# Substitutions in a nanobody against a family A glycosyltransferase

The starting design is a 125-residue nanobody (VHH) set against a helical face of a glycosyltransferase family A protein. All structures and binding changes here come from a computational model, and none has been observed experimentally.

Target sequence: MKTTVIVPVYNRPDALRLAVRSLLERADQADLDILIVDDGSTDQTPSVAAHLAQSTTNVRVVPRENGGVAAARNTGLLNLLADTQIVTFLDSDDIIAANRFAPDLAVLCDNPDIEITYGDMVGTDQIDPETLCPAEGAIARRMTSIHLSCALMRRSLVDRIGLFDTDLRQAEDTDYLLRIFESGTKFAQTDTICHYYLRHPGNMTKKLDEAKKSFALALMKSIQRRKADPSRKLNKPSFNIDFPAELL

Starting nanobody: QVQLVESGGGSVQAGGSLRLSCAASGSTSLIVIMGWFRQAPGKEREGVAALIAVDGPAYYADSVKGRFTVSLDNAKNTVYLQMNSLKPEDTALYYCAAIRFGSFSSSDFGSLLYWGQGTQVTVSA

Backbone model:
């Protein structure tokens, strides 16, 4: 099953190298199409992306004017291959875990009615750049949380749900996954560790008030959609941080 | 940990007004939504009104729209529900609720949703 991995990037040359290396080393014989979307980087990131694409036949780059991560992901969705069957995402500062693809692709192969698989992530404070795993002695905490890299999605699901909301400066991934899980989407929750999330000062938003507003807006948009269409019911994986569906 | 304390409930005749208050205390800096729910005897709990705490819009149930107004005093971490033109159908136990900001990159396993103990509103014909 041809799988496109959309990797949005902005001004992260070293992180991009590690993220793409993890995809190449951990493909698990999956037929990967690695699509780097360069969101108008101003540092060495375009040169790194170009080198990765020249060095590997299944890596490609689409540049764009800077517009934020939602716009960059939309550029990825608009540039899928004609034979792309599965879509997923990896942020440029995250690392794909070993055995990410094979178990969840098998679920989709064996279950044609399942539209999305959803697994776990591991948060850590340090990645060993040689092993691409949490460093020995590092904090490592496994969780089921809302993160796009935890999902493998059929092309047909993505086409049905549509694009990310570019008016959300943050929480665009929360909004997208809410739209998926309130739309009668058939899902399989797996016990796959999908990726490592590196917690460091660069991952923390400097605009906490904007993050809070965007998160709240994503939740209220979901509530209003479900109020306007009672056939919409939130049917989602069991997360360690639950949505407060009972608020409305 | 967030604590929510409601006040302002009571008995009133139809057509009257009441103002409910909900004071939040504890770790309040991450609250992103505050709102009101109600539960009448023998009925399921329903959402009444909600407000995005960081200069956001307010939302209302259709049954109270135009009669109830939700507002927030950020300095006091207090949400209010002004209830006008009250009807006997508005009789219920009214709960304050708050939603905390949850980064999906966070390892926090705690609940994002906090409830008050409730305050009774009774509207007589």
């Amino acid at each position: 099953m041809k799988t496109t991995v959309i990797v949005p990037v902005y001004n992260r040359p070293d992180a991009l190298r590690l993220a793409v290396r993890s995809l190449l080393e951990r493909a698990d014989q999956a037929d990967l199409d690695i699509l780097i979307v360069d969101d108008g980087s101003t540092d060495q990131t375009p040169s790194v992306a170009a080198h990765l694409a020249q060095s590997t036949t299944n890596v490609r780059v689409v540049p764009r004017e800077n517009g934020g991560v939602a716009a960059a992901r939309n550029t990825g969705l608009l540039n899928l291959l004609a034979d792309t069957q599965i879509v997923t995402f990896l942020d440029s500062d995250d690392i794909i875990a070993a055995n990410r693809f094979a178990p969840d692709l098998a679920v989709l192969c064996d279950n044609p009615d399942i539209e999305i698989t959803y697994g776990d992530m591991v948060g850590t404070d340090q990645i060993d750049p040689e092993t691409l795993c949490p460093a020995e002695g590092a904090i490592a905490r496994r969780m089921t949380s809302i993160h796009l890299s935890c999902a493998l999605m059929r092309r047909s699901l993505v086409d049905r749900i549509g694009l990310f909301d570019t008016d959300l400066r943050q929480a665009e991934d929360t909004d997208y996954l809410l739209r998926i899980f309130e739309s009668g989407t058939k899902f399989a929750q797996t016990d796959t560790i999908c990726h490592y999330y590196l917690r460091h000062p660069g991952n923390m938003t400097k605009k906490l008030d904007e993050a809070k507003k965007s998160f709240a807006l994503a939740l209220m948009k979901s509530i209003q959609r479900r109020k306007a269409d009672p056939s919409r019911k939130l049917n989602k994986p069991s997360f360690n941080i639950d949505f407060p569906a009972e608020l409305l | 940990q967030v604590q929510l304390v409601e006040s302002g409930g009571g008995s009133v005749q139809a057509g009257g007004s009441l103002r409910l208050s909900c004071a939040a205390s504890g770790s309040t800096s991450l609250i992103v939504i505050m709102g009101w729910f109600r539960q009448a005897p023998g009925k399921e709990r329903e959402g009444v009104a909600a407000l995005i705490a960081v200069d956001g819009p307010a939302y209302y149930a259709d049954s109270v729209k135009g009669r109830f107004t939700v507002s927030l005093d950020n300095a006091k971490n207090t949400v209010y529900l002004q209830m006008n033109s009250l009807k006997p159908e508005d009789t219920a136990l009214y709960y304050c609720a708050a939603i905390r900001f949850g980064s999906f990159s966070s390892s926090d396993f705690g609940s994002l949703l906090y409830w008050g103990q409730g305050t009774q509103v009774t509207v007589s014909a």

Numbering is sequential along each chain, with no antibody scheme. CDR1 and CDR2 cover the target's helical stretch from Asp209 to Gln224, including hydrophobic Phe215, Ala216, Leu219 and Met220. CDR3 reaches target Arg141, Arg199 and the C-terminal loop around Ile241, while framework Phe37 meets the tip of that tail.

## Trial 1: S111F

Binder Ser111, in CDR3, has no stable contact with the target. Phenylalanine here brings a large predicted loss, and the model cannot place the variant reliably. Lost contacts don't explain this, though the ring may disturb the loop's shape.

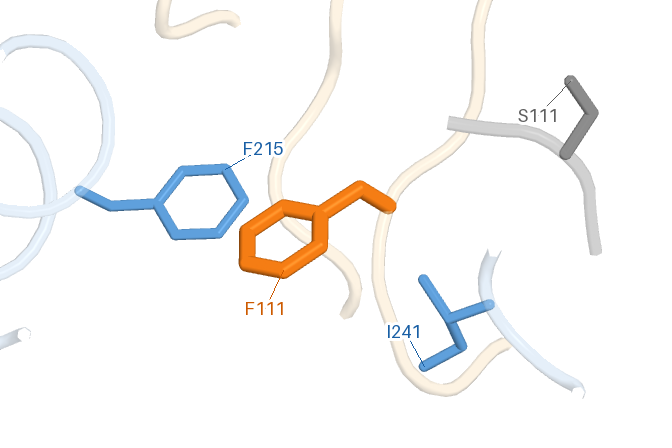
S111F is overlaid on the earlier pose near Phe215 and Ile241, with the old side chain gray, the new one orange and target residues blue. Throughout, dashed lines are the polar contacts of just the one model drawn; some don't hold up in repeat predictions, and the text doesn't count them.

## Trial 2: I33F

In CDR1, Ile33 rests against target Ala216, Leu219 and Met220. The calculation strongly disfavors phenylalanine and finds no convincing binding mode. The ring is hydrophobic too, but probably too bulky for this spot on the helix.

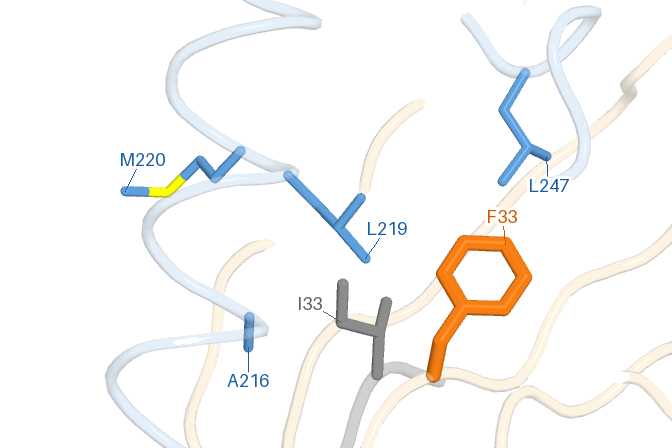
I33F is shown with target Ala216, Leu219, Met220 and Leu247.

## Trial 3: I33Y

Tyrosine now replaces Ile33 on the same hydrophobic patch. It is predicted to destabilize the complex severely, again leaving the pose uncertain. Both aromatics fare alike, which points to size and shape more than to the hydroxyl.

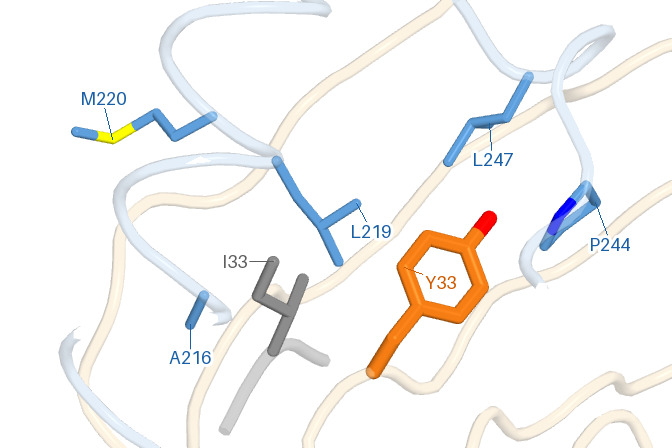
I33Y is shown with target Ala216, Leu219, Met220, Pro244 and Leu247.

## Trial 4: F109Y

CDR3's Phe109 lies against target Arg141 and Asn240. Tyrosine is predicted to be neutral, so the starting design remains the running best. Tyr109 keeps both contacts and adds a hydrogen bond to Arg141, which may do little more than replace bonds to water.

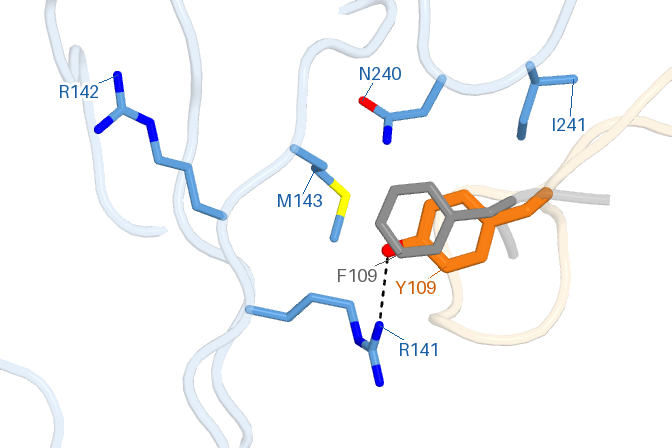
F109Y is shown with target Arg141, Arg142, Met143, Asn240 and Ile241.

## Trial 5: S106P/S107D

In CDR3, Ser106 grazes target Met143, while Ser107 hydrogen-bonds to Arg199 and, through the backbone, to Arg141. The pair gives a predicted gain and becomes the running best.

Pro106 sits against target Gly123 and Met143, and binder Phe104 and Asp108 pick up Ile241. Asp107 has no lasting contact in this model. Proline may stiffen the loop and aspartate may suit the nearby arginines, but their contributions can't be separated.

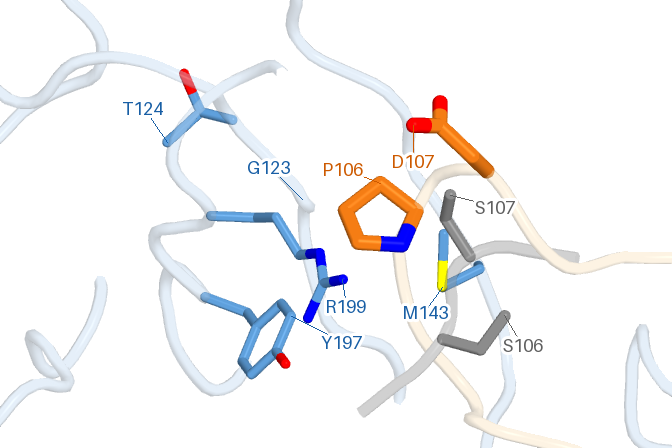
S106P/S107D is shown near target Gly123, Thr124, Met143, Tyr197 and Arg199, with the old binder overlaid on the new pose.

## Trial 6: F104S/L113S

Both positions are in CDR3: Phe104 contacts target Ile146, Phe215, Ile241 and Phe243, and Leu113 touches Pro244. The two serines are predicted to be deleterious and are dropped.

Ser104 loses hold of the target, and Ser113 only brushes Asp242. Hydrophobic contact is removed with nothing evident in return, though either substitution could be responsible.

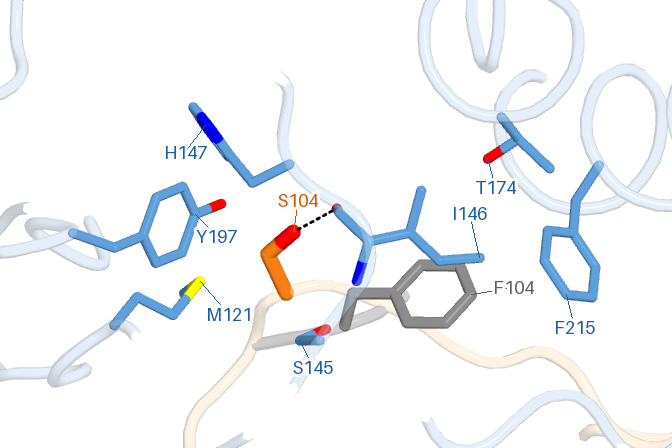
F104S is shown with target Met121, Ser145, Ile146, His147, Thr174, Tyr197 and Phe215.

## Trial 7: F104D/L112F

Phe104 is replaced again, now with CDR3's Leu112, which contacts target Phe215, Ile241, Phe243 and Pro244. The calculation favors this pair, making it the running best.

The binder shifts. Asp104 makes no persistent contact and Phe112 lies against target Asn240, while binder Phe37 gains Pro244 and Ile52 gains Lys213. The new side chains' contacts don't explain the result, so the benefit may lie in the rearrangement. Phe104 is evidently dispensable in this pose.

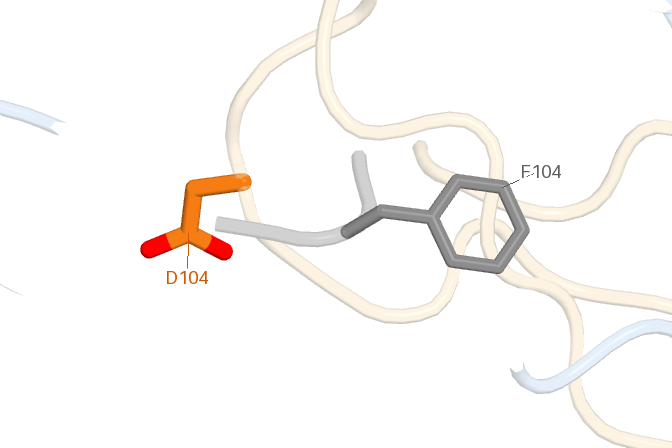
F104D is shown with the old binder overlaid on the new pose, and no target residue is near enough to draw.

## Trial 8: S111F

This substitution returns in a new setting: Ser111 now touches target Phe215 and hydrogen-bonds to the backbone of Asn240 and Asp242. The predicted loss is again large, with no dependable pose. Phenylalanine would remove the hydroxyl, but since it also fares badly where serine has no contacts, excess bulk within CDR3 is the likelier common cause.

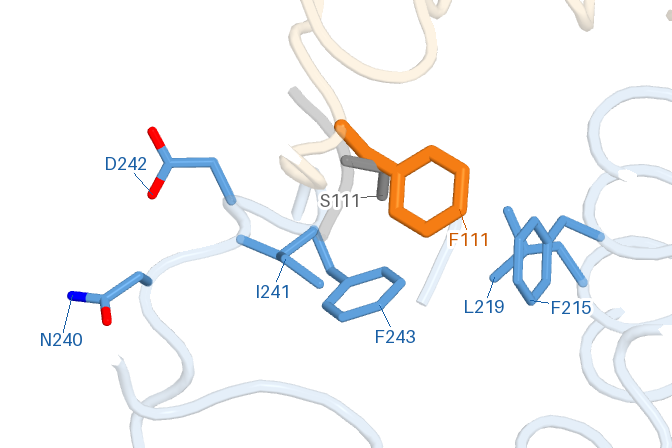
S111F is shown with target Phe215, Leu219, Asn240, Ile241, Asp242 and Phe243.

## Trial 9: D108N/L113F

CDR3's Asp108 lightly touches target Met143 and Ser145. Leu113 lies along Asp242, Phe243 and Pro244, with a backbone hydrogen bond to Asp242. Together the substitutions are predicted to destabilize the complex greatly.

Asn108 has no regular partner, and Phe113 keeps only Pro244. The ring may pry CDR3 away from the target's tail, although the lost charge could also matter.

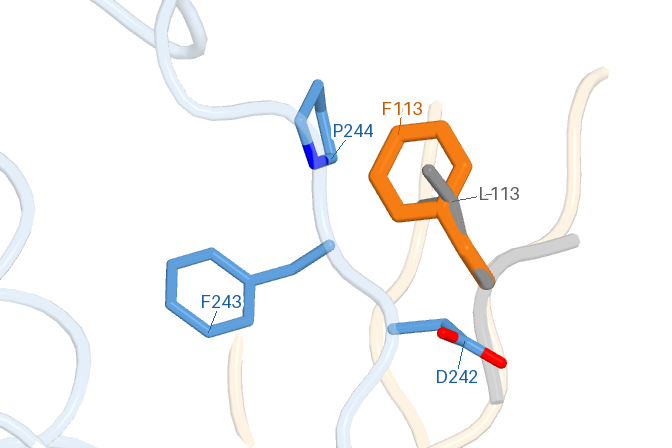
L113F is shown with target Asp242, Phe243 and Pro244.

## Trial 10: A53T

Ala53, in CDR2, makes no sustained target contact. Threonine is predicted to be beneficial and joins the running best.

Thr53 itself only skims target Lys212. Elsewhere, binder Leu30 reaches Leu208 and framework Arg45 forms a salt bridge with Glu246, while contacts with Phe243 and Tyr197 drop away. The effect is probably indirect, perhaps through the β-branched side chain adjusting how CDR2 sits.

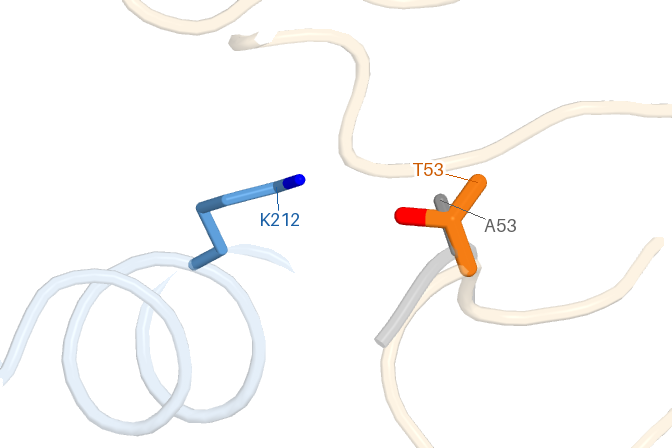
A53T is shown beside target Lys212.

## Trial 11: V32F/S105M

CDR1's Val32 sits on target Lys212, Phe215 and Ala216, and CDR3's Ser105 has only a glancing contact with Arg141. The calculation disfavors this pair, so it is not kept.

Phe32 extends to target Leu219 and Met105 meets Arg199. However, binder Ile33 loses Leu219 and the Arg45 salt bridge breaks. The larger side chains may be displacing better contacts than they add.

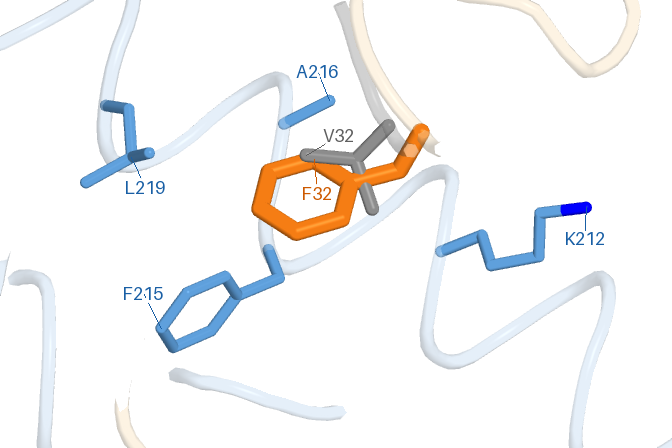
V32F is shown with target Lys212, Phe215, Ala216 and Leu219.

## Trial 12: T53A/D107S

Both positions revert to their starting residues. Thr53 skims target Lys212, while Asp107 by now contacts Gly123 and Met143 and forms a salt bridge with Arg199. The result is a predicted loss, and both earlier substitutions stay.

Neither Ala53 nor Ser107 engages the target steadily. Losing the salt bridge plausibly hurts, but undoing A53T could account for the outcome by itself.

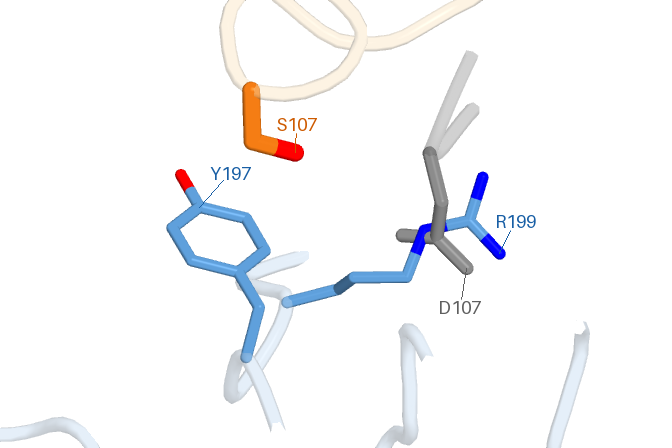
D107S is shown near target Tyr197 and Arg199, with the old binder overlaid on the new pose.

## Trial 13: F101L/G110H

In CDR3, Phe101 leans on target Phe215, and Gly110 is in marginal contact with Ile146, Phe215, Asn240 and Ile241. This combination is predicted to destabilize the complex and is set aside.

Leu101 retains Phe215 and His110 meets Asn240, but binder Pro106 loses Arg199 and Asp107 loses Met143. The loop may need glycine's small size, or Phe215 may prefer an aromatic partner.

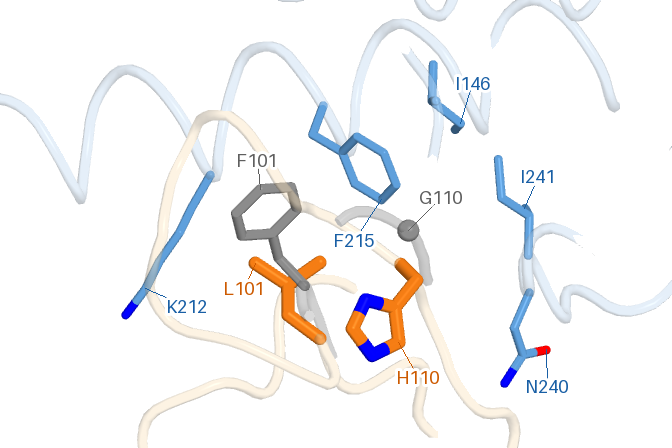
F101L/G110H is shown with target Ile146, Lys212, Phe215, Asn240 and Ile241.

## Trial 14: I33V/Y59R

Ile33 still covers target Ala216, Leu219 and Met220, and CDR2's Tyr59 also touches Met220. A large predicted loss follows the double substitution.

The pose moves, taking Val33 to target Phe243 and Leu248. Arg59 contacts Leu247 but lies close to positively charged Lys227, and the salt bridge to Glu246 disappears. Both charge repulsion and poorer coverage of the helix could contribute.

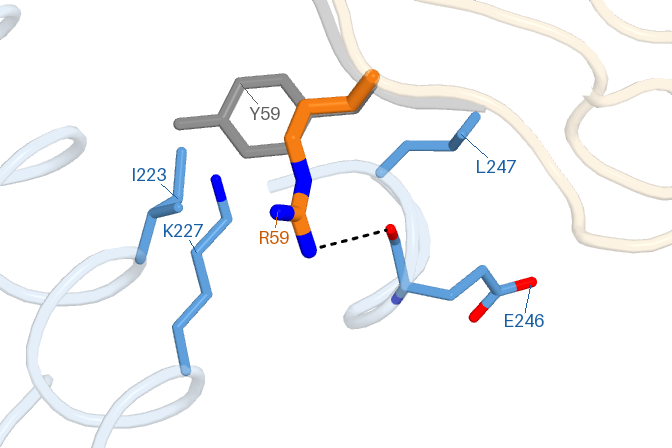
Y59R is shown near target Ile223, Lys227, Glu246 and Leu247, with the old binder overlaid on the new pose.

## Trial 15: F109D

Phe109 now rests on target Met121 and Tyr197, with a backbone hydrogen bond to Ser145. Aspartate is predicted to be highly deleterious.

Asp109 hardly reaches target Arg141 and Met143, the binder shifts, and its Glu246 contacts are lost. Given that tyrosine is tolerated in the starting design, this position probably needs a large ring, which a small charged group cannot replace.

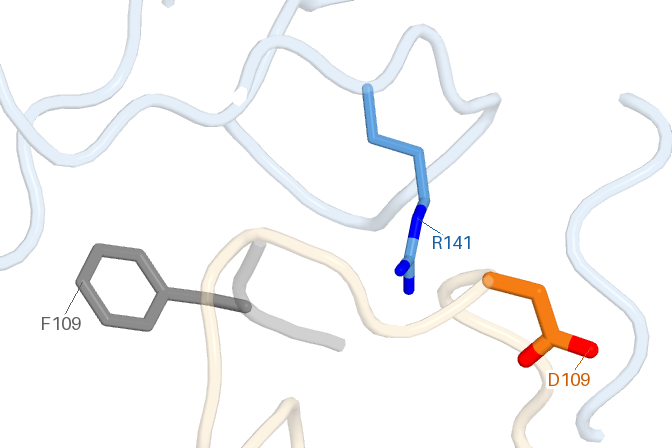
F109D is shown near target Arg141, with the old binder overlaid on the new pose.

## The final design

The best design overall comes from trial 10 and carries A53T/F104D/S106P/S107D/L112F. It shows a large predicted gain over the start, with a confidently modelled interface.

Final nanobody: QVQLVESGGGSVQAGGSLRLSCAASGSTSLIVIMGWFRQAPGKEREGVAALITVDGPAYYADSVKGRFTVSLDNAKNTVYLQMNSLKPEDTALYYCAAIRFGSDSPDDFGSFLYWGQGTQVTVSA

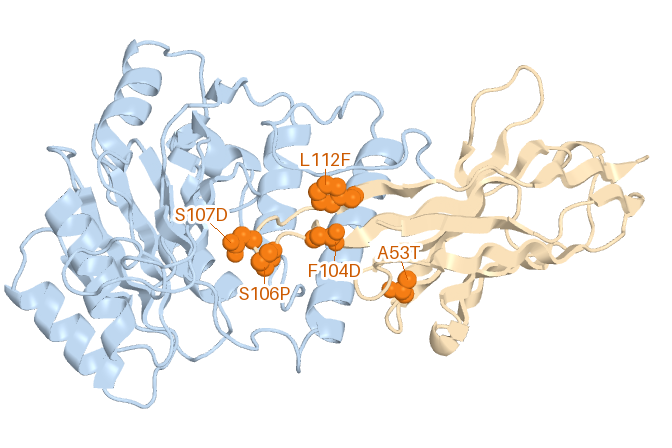
The whole final complex is shown with the target pale blue, the binder pale orange and the substituted side chains as orange spheres.

## What this target wants

The predictions favor close-fitting hydrophobic coverage of the target helix around Phe215, Ala216 and Met220, supplied by binder Val32, Ile33, Ile52, Tyr59 and Phe101. In CDR3, they favor an aromatic at 109 against target Met121 and Tyr197, with small Ser111 and aliphatic Leu113 hydrogen-bonding along the Asn240 to Asp242 loop.

Two salt bridges flank the modelled interface: binder Asp107 to target Arg199, and binder Arg45 to target Glu246. Threonine at 53 is favored on its own, whereas Pro106/Asp107 and Asp104/Phe112 are supported only as pairs.

The clearest things to avoid, by these calculations, are aromatics at 33, phenylalanine at 111 and aspartate at 109. Replacing Leu113 or placing a positive charge near target Lys227 also looks risky, though each is tested only alongside another substitution.